Designing an antibody Fv against Arabidopsis LSM7

The target is the Sm-like protein LSM7 from Arabidopsis thaliana: MSGRKETVLDLAKFVDKGVQVKLTGGRQVTGTLKGYDQLLNLVLDEAVEFVRDHDDPLKTTDQTRRLGLIVCRGTAVMLVSPTDGTEEIANPFVTAEAV

The starting Fv, with its heavy (H:) and light (L:) chains each numbered sequentially, is: VH: QVQLKQSGPGLVQPSQSLSITCTVSGFSLTDSEVHWVRQSPGKGLEWLGLINDEDIEAYSPAFISRLSISEDNSKSQVFFKMNSLQADDTAIYFCARDNIPYKKDENPYWGQGTSVTVSS VL: DIVMTQSQKFMSTTVGDRVSITCKASQNVGNFVAWYQQKPGQSPKLLIYSASSRNTGVPDRFTGSGSGTDFTLTISNMQSEDLADYFCQQGLYFSEQTFGGGTKLEIK

All structures and binding outcomes here are computed predictions, not measurements.

1. H:E33, in CDR-H1, forms a salt bridge with target R65. True or false: H:E33N boosts predicted affinity over the starting design. False; it falls sharply, and no reliable complex is predicted. Asparagine is shorter and neutral, so the lost charge pairing is the likely cause.

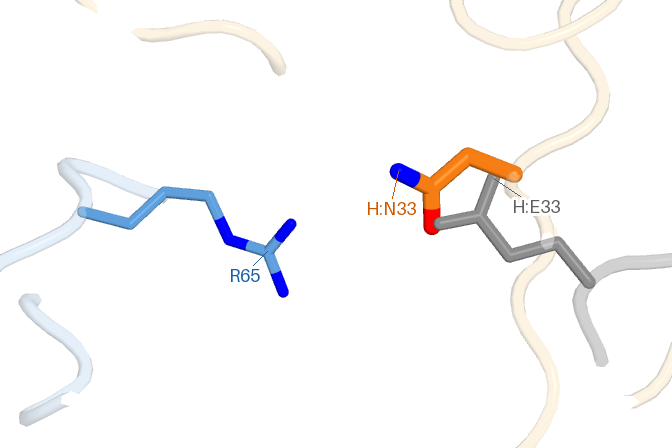
H:E33N near target R65, with the old side chain gray, the new one orange and target residues blue. The close-ups each come from a single predicted structure, whose polar contacts are dashed; the text follows the consensus of the predictions, so the two can differ.

2. H:E54, in CDR-H2, only grazes target R73 and A76. Does H:E54L weaken the predicted interaction? Yes, greatly, leaving the binder's placement uncertain. Such faint contacts do not explain the loss, though a greasy side chain may be ill suited to this polar loop.

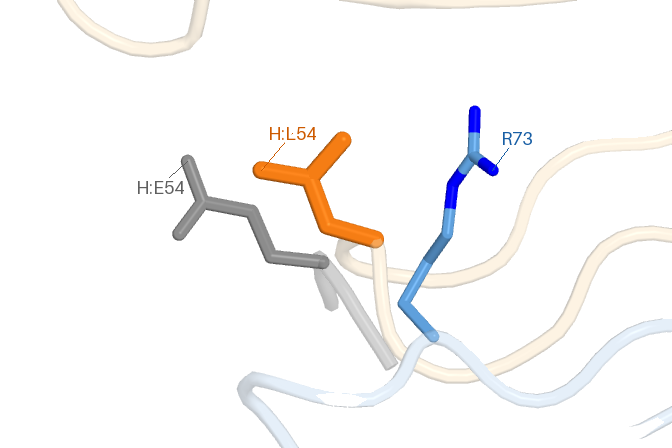
H:E54L near target R73.

3. H:I56, in CDR-H2, rests against target L23, R27 and I70. Would H:I56G damage the modelled interface? Yes, binding likely suffers badly, and no convincing complex emerges. Glycine presumably leaves a hydrophobic patch on the target's strands uncovered and makes the loop floppier.

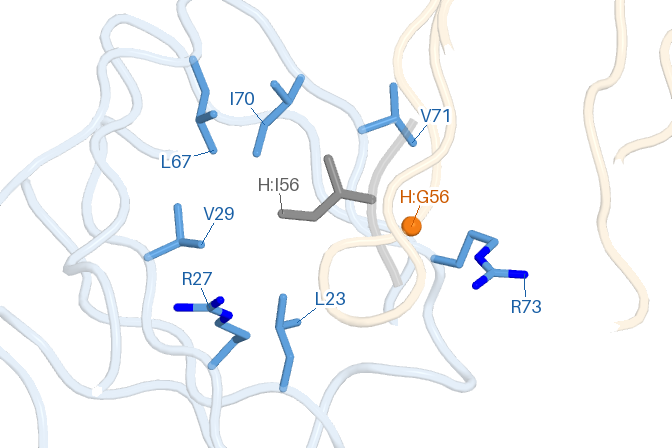
H:I56G with target L23, R27, I70 and their neighbours.

4. H:D55 lies against target L23 and R27, pairs its charge with R27 and makes a backbone hydrogen bond with R73. If H:D55V were the only change, would predicted binding stay the same? Yes, roughly. Valine keeps the backbone bond and touches L23 and A76, while H:A58 gains contact with I70. This packing may offset the loss of the salt bridge and of the contacts from H:I56 to R27 and H:Y102 to R65.

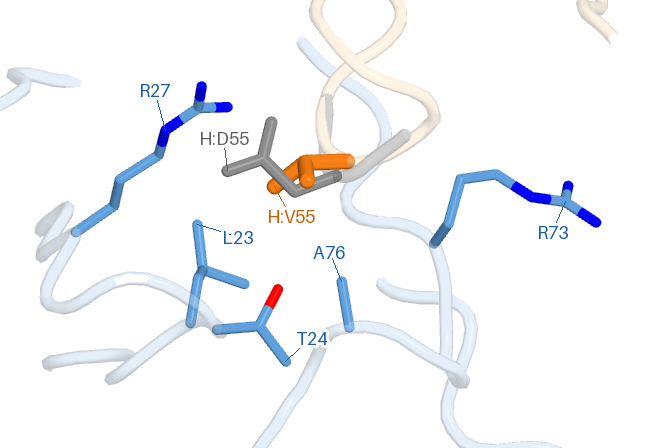
H:D55V with target L23, T24, R27, R73 and A76.

5. L:Y93, in CDR-L3, leans on target R66. Does L:Y93I reduce the binder's predicted hold? No, the hold becomes firmer, and this is now the best design so far. Isoleucine still meets R66, while L:L92 loses its packing there. The contacts do not explain the gain, but a compact branched side chain may suit the backbone beside this target strand.

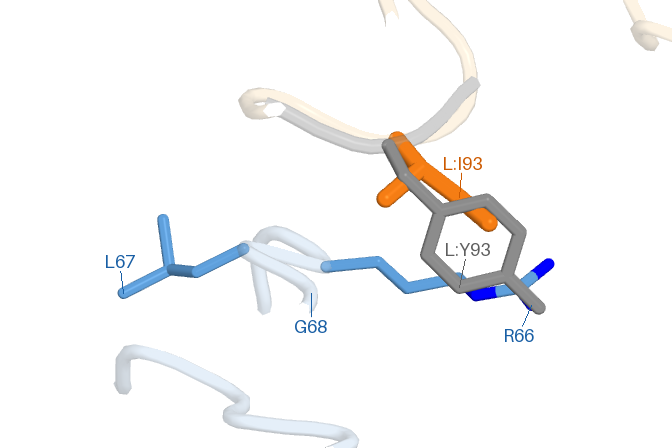
L:Y93I with target R66, L67 and G68.

6. H:N52 hydrogen bonds to target R27. H:E57 makes a backbone bond with V71 and both packs and forms a salt bridge with R73, while H:D105, in CDR-H3, has no lasting target contact. True or false: H:N52H, H:E57D and H:D105T together raise predicted affinity. False; it goes down. Histidine only brushes R27 and R65, and aspartate keeps the backbone bond and salt bridge but not the packing on R73. Threonine makes no steady contact. Either loss could matter, and new contacts elsewhere with L69 and V71 evidently do not compensate.

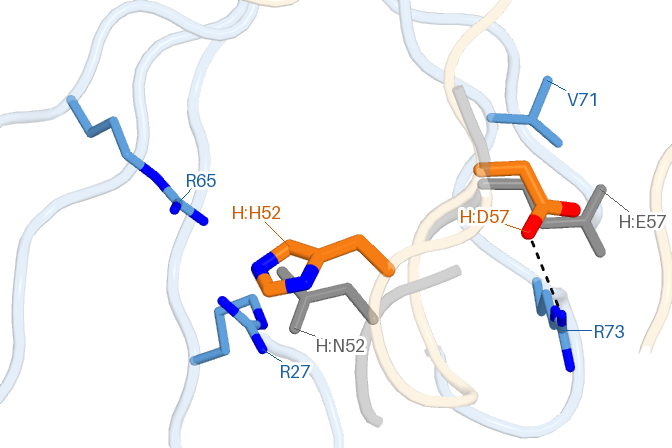
H:E57D and H:N52H with target R27, R65, V71 and R73.

7. With H:E57 again engaging target V71 and R73, and H:D105 free, do H:E57V and H:D105Q weaken the predicted interaction? Yes, they do. Valine retains only the backbone bond to V71, and glutamine finds no partner. H:E54 gains contacts with L23 and G25, but H:D55 lets go of L23 and R27. Losing two salt bridges is a plausible cause, though neither mutation is tested alone.

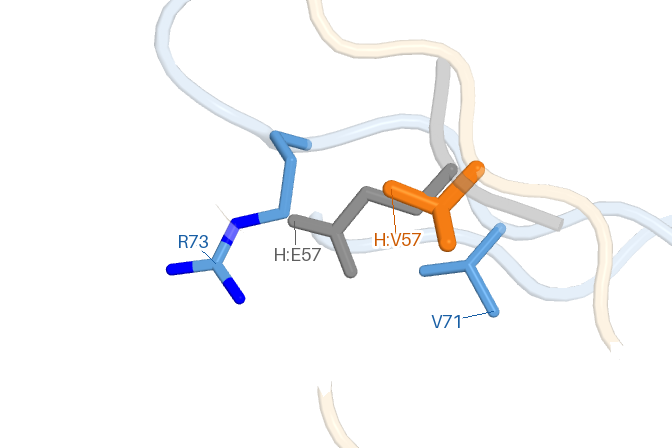
H:E57V with target V71 and R73.

8. H:D55 contacts target L23, R27 and R73, while L:F94 lies against R65 and L67 and bonds to the backbone of R66. Would H:D55E with L:F94A damage the modelled interface? No, binding likely benefits, and both are carried forward. The longer glutamate keeps the R27 salt bridge and R73 backbone bond, and packs against L23 and A76. Alanine keeps the R66 bond and L67 contact, so the ring appears dispensable. Which mutation supplies the gain is unresolved.

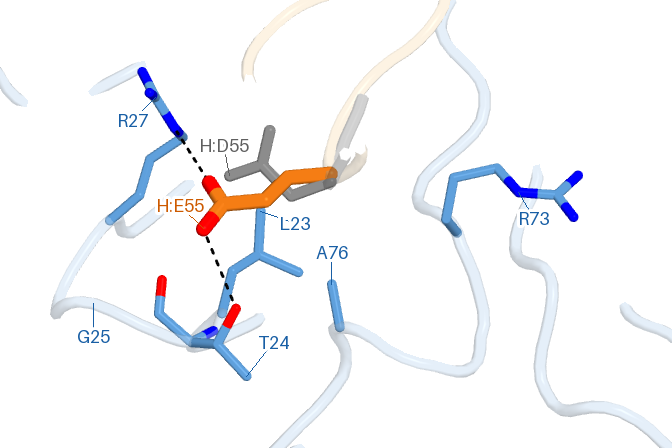
H:D55E with target L23, T24, G25, R27, R73 and A76.

9. H:A58, in CDR-H2, sits just within reach of target L69 and I70. If H:A58W were the only difference from the best design so far, would predicted binding stay the same? No, it would drop steeply, with no dependable binding arrangement. There is probably too little room for tryptophan so near the paired backbones.

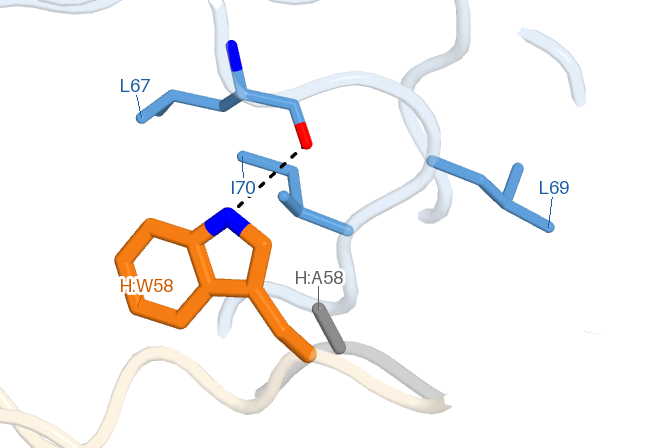
H:A58W with target L67, L69 and I70.

10. H:I56 covers target L23, R27 and I70, H:A58 skims L69 and I70, and H:Y102, in CDR-H3, here grazes V51 and R52. Do H:I56D, H:A58R and H:Y102F reduce the predicted hold? Yes, severely, and the complex cannot be placed with confidence. A charge on the hydrophobic patch and a long arginine in a tight space are both suspects, consistent with designs 3 and 9, but their effects cannot be separated.

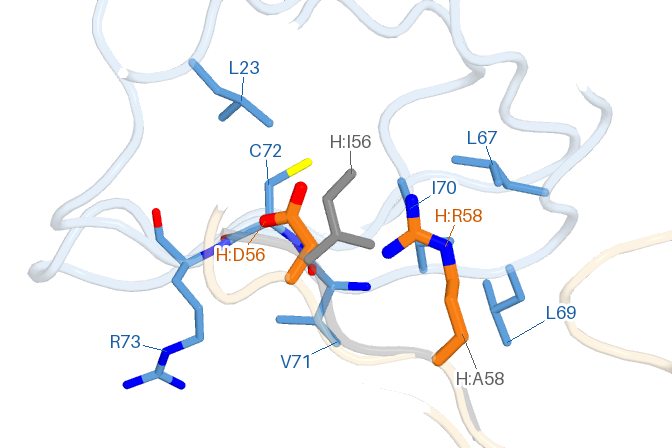
H:I56D and H:A58R laid onto the earlier design's pose, near target L23, L67 and L69 to R73.

11. H:D105 has no regular target partner, and L:I93 rests on target R66. True or false: H:D105Y with L:I93V boosts predicted affinity. False; it stays about level, and neither is kept. Tyrosine reaches the target's histidine H54, and valine still meets R66. The added contact lies at the periphery and may be worth little.

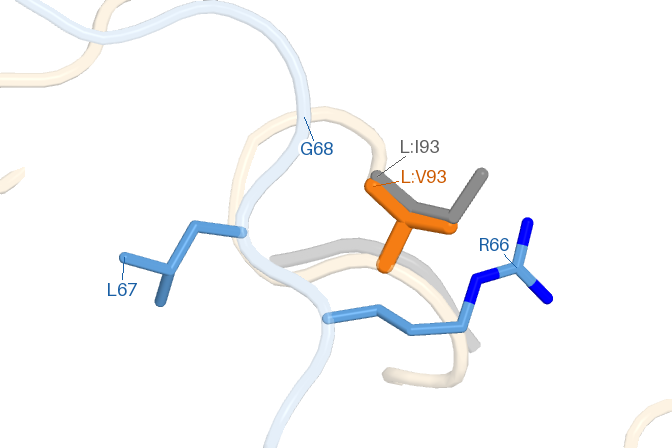
L:I93V with target R66, L67 and G68.

12. Does L:I93V alone, trimming the side chain that rests on target R66, weaken the predicted interaction? No, it is essentially unaffected, and isoleucine stays. Valine preserves the contact, so either branched residue seems to serve. This also suggests that H:D105Y hides no substantial effect in design 11.

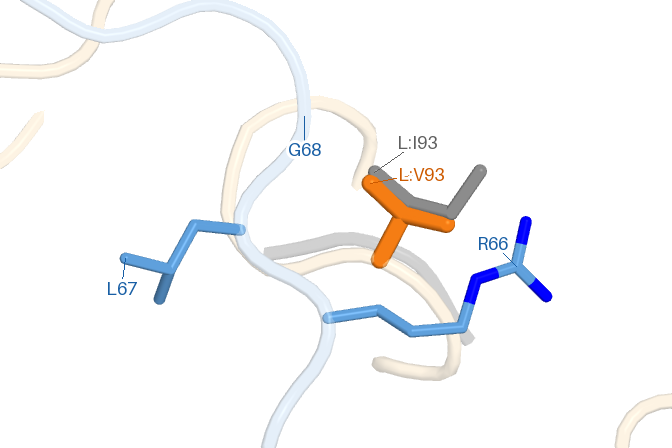
L:I93V on its own, with target R66, L67 and G68.

13. H:E54 grazes target R73 and A76, and L:L92 grazes R66. Would H:E54K with L:L92V damage the modelled interface? No, binding likely holds, though neither is adopted. Both contacts remain faint, and L:I93 gains packing against L67. Since a charge reversal is tolerated here, the leucine of design 2 more likely suffers from its hydrophobicity than from the missing negative charge.

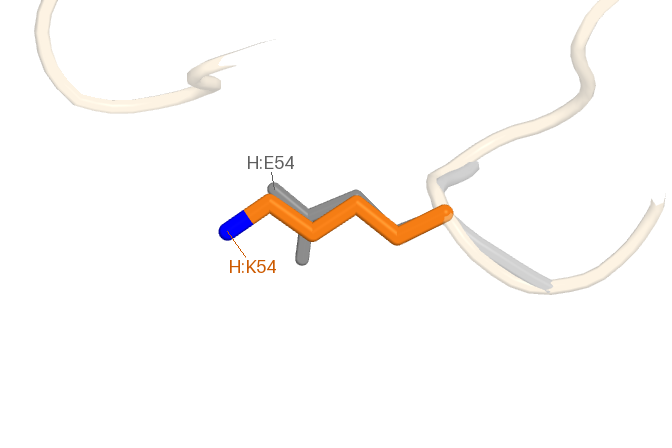
H:E54K, with no target residue close enough to be drawn.

14. L:G30, in CDR-L1, makes no consistent contact with the target. If L:G30E were the only change, would predicted binding stay the same? Yes, about the same, and glycine is retained. Glutamate also finds no partner, suggesting that extra negative charge does little unless it reaches a target arginine.

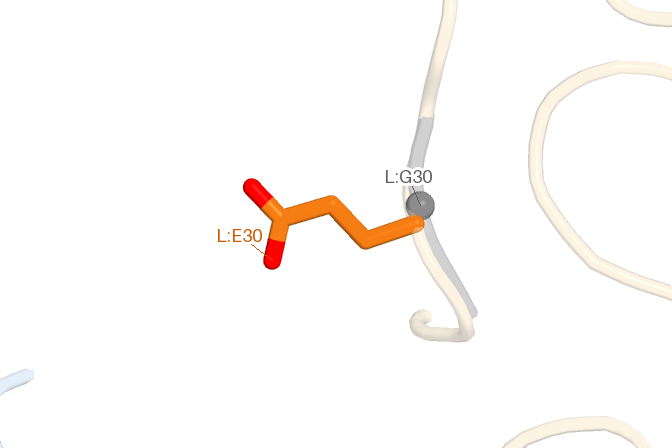
L:G30E, with no target residue close enough to be drawn.

15. H:H35, in CDR-H1, has no steady target contact. H:E55 touches target L23 and A76, pairs with R27 and bonds to the backbone of R73. Do H:H35D and H:E55S reduce the predicted hold? No, it is about unchanged, and the best design so far stands. Aspartate gains no contact, and serine keeps only the backbone bond. Every residue tried at H:55 makes that bond, which may explain the position's tolerance.

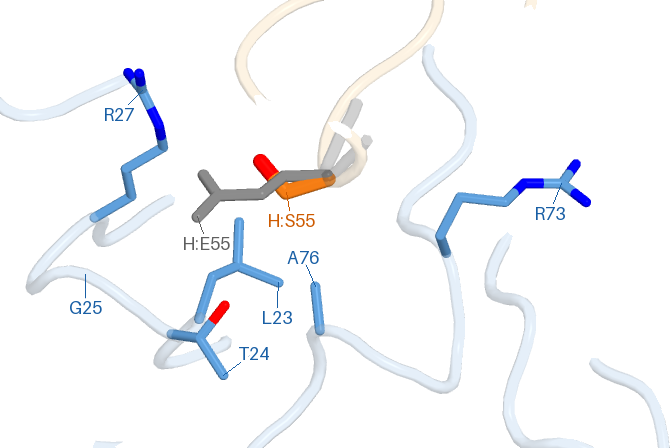
H:E55S with target L23, T24, G25, R27, R73 and A76.

16. H:N52 hydrogen bonds to target R27, H:E54 lightly touches R73 and A76, and H:P101, in CDR-H3, has no lasting contact. True or false: H:N52I, H:E54D and H:P101K together boost predicted affinity. True, it goes up, and all three are carried forward. Isoleucine packs against R27, which H:I56 stops doing. H:D54 forms a salt bridge with R73 and hydrogen bonds to it through the binder's backbone, while lysine makes no steady contact. The firmer grip on R73 is a plausible reason, but no mutation is isolated.

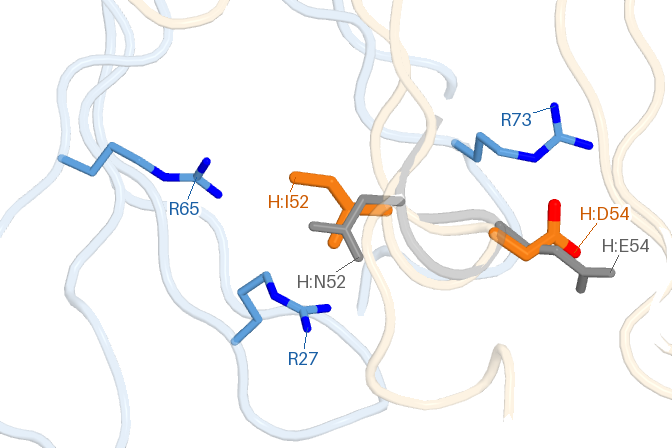
H:E54D and H:N52I with target R27, R65 and R73.

17. L:L92 only brushes target R66. Does L:L92I weaken the predicted interaction? No, it is essentially unaffected, and leucine stays. Isoleucine is just as marginal a contact, so the exact shape here probably matters little.

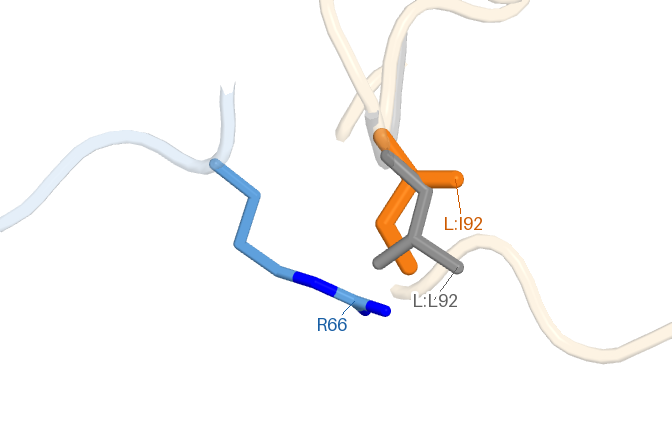
L:L92I near target R66.

18. H:E33 forms a salt bridge with target R65, H:Y102 now lies against that arginine, and H:N99, in CDR-H3, has no stable contact. Would H:E33D, H:N99D and H:Y102K damage the modelled interface? No, binding likely holds, but the mutations are not kept. H:D33 preserves the salt bridge, while H:D99 and H:K102 have no steady partners. Together with design 1, this suggests that charge matters more than length at H:33.

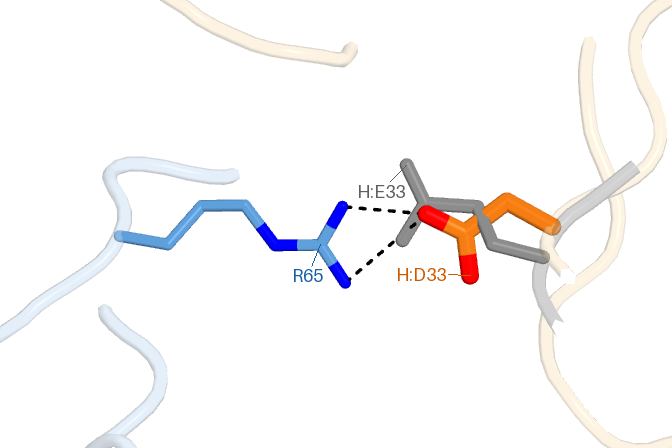
H:E33D near target R65.

The best design overall is design 16, which has a confidently modelled interface and is predicted to bind far better than the start. It carries H:N52I, H:E54D, H:D55E, H:P101K, L:Y93I and L:F94A.

Its sequence is: VH: QVQLKQSGPGLVQPSQSLSITCTVSGFSLTDSEVHWVRQSPGKGLEWLGLIIDDEIEAYSPAFISRLSISEDNSKSQVFFKMNSLQADDTAIYFCARDNIKYKKDENPYWGQGTSVTVSS VL: DIVMTQSQKFMSTTVGDRVSITCKASQNVGNFVAWYQQKPGQSPKLLIYSASSRNTGVPDRFTGSGSGTDFTLTISNMQSEDLADYFCQQGLIASEQTFGGGTKLEIK

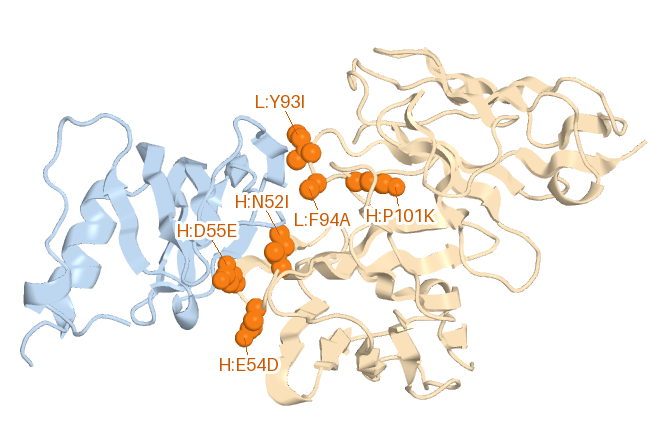
The final complex, with the target pale blue, the binder pale orange and side chains that differ from the start shown as orange spheres.

The predictions favor a binder that pairs its backbone with the target's and places acids against its arginines. In CDR-H2, H:E55 and H:E57 bond to the backbone of target R73 and V71. In CDR-L3, L:A94 and L:S95 do so with R66, L67 and L69. Salt bridges link H:E33 to R65, H:D53 and H:E55 to R27, and H:D54 and H:E57 to R73. An acid at H:33 and glutamate at H:57 look most worth keeping, although H:57 is only ever changed alongside other positions. The side chain at H:55 is more forgiving.

They also favor compact hydrophobic residues: isoleucine at H:56 over target L23 and I70, and isoleucine or valine at L:93 against R66. Isoleucine at H:52 and alanine at L:94 suit the best design, though neither is tested alone. The changes to avoid are removing the charge at H:33, stripping the hydrophobic side chain from H:56, crowding H:58 and placing leucine at H:54. The mutations tried at L:30, L:92 and H:105 bring no predicted gain.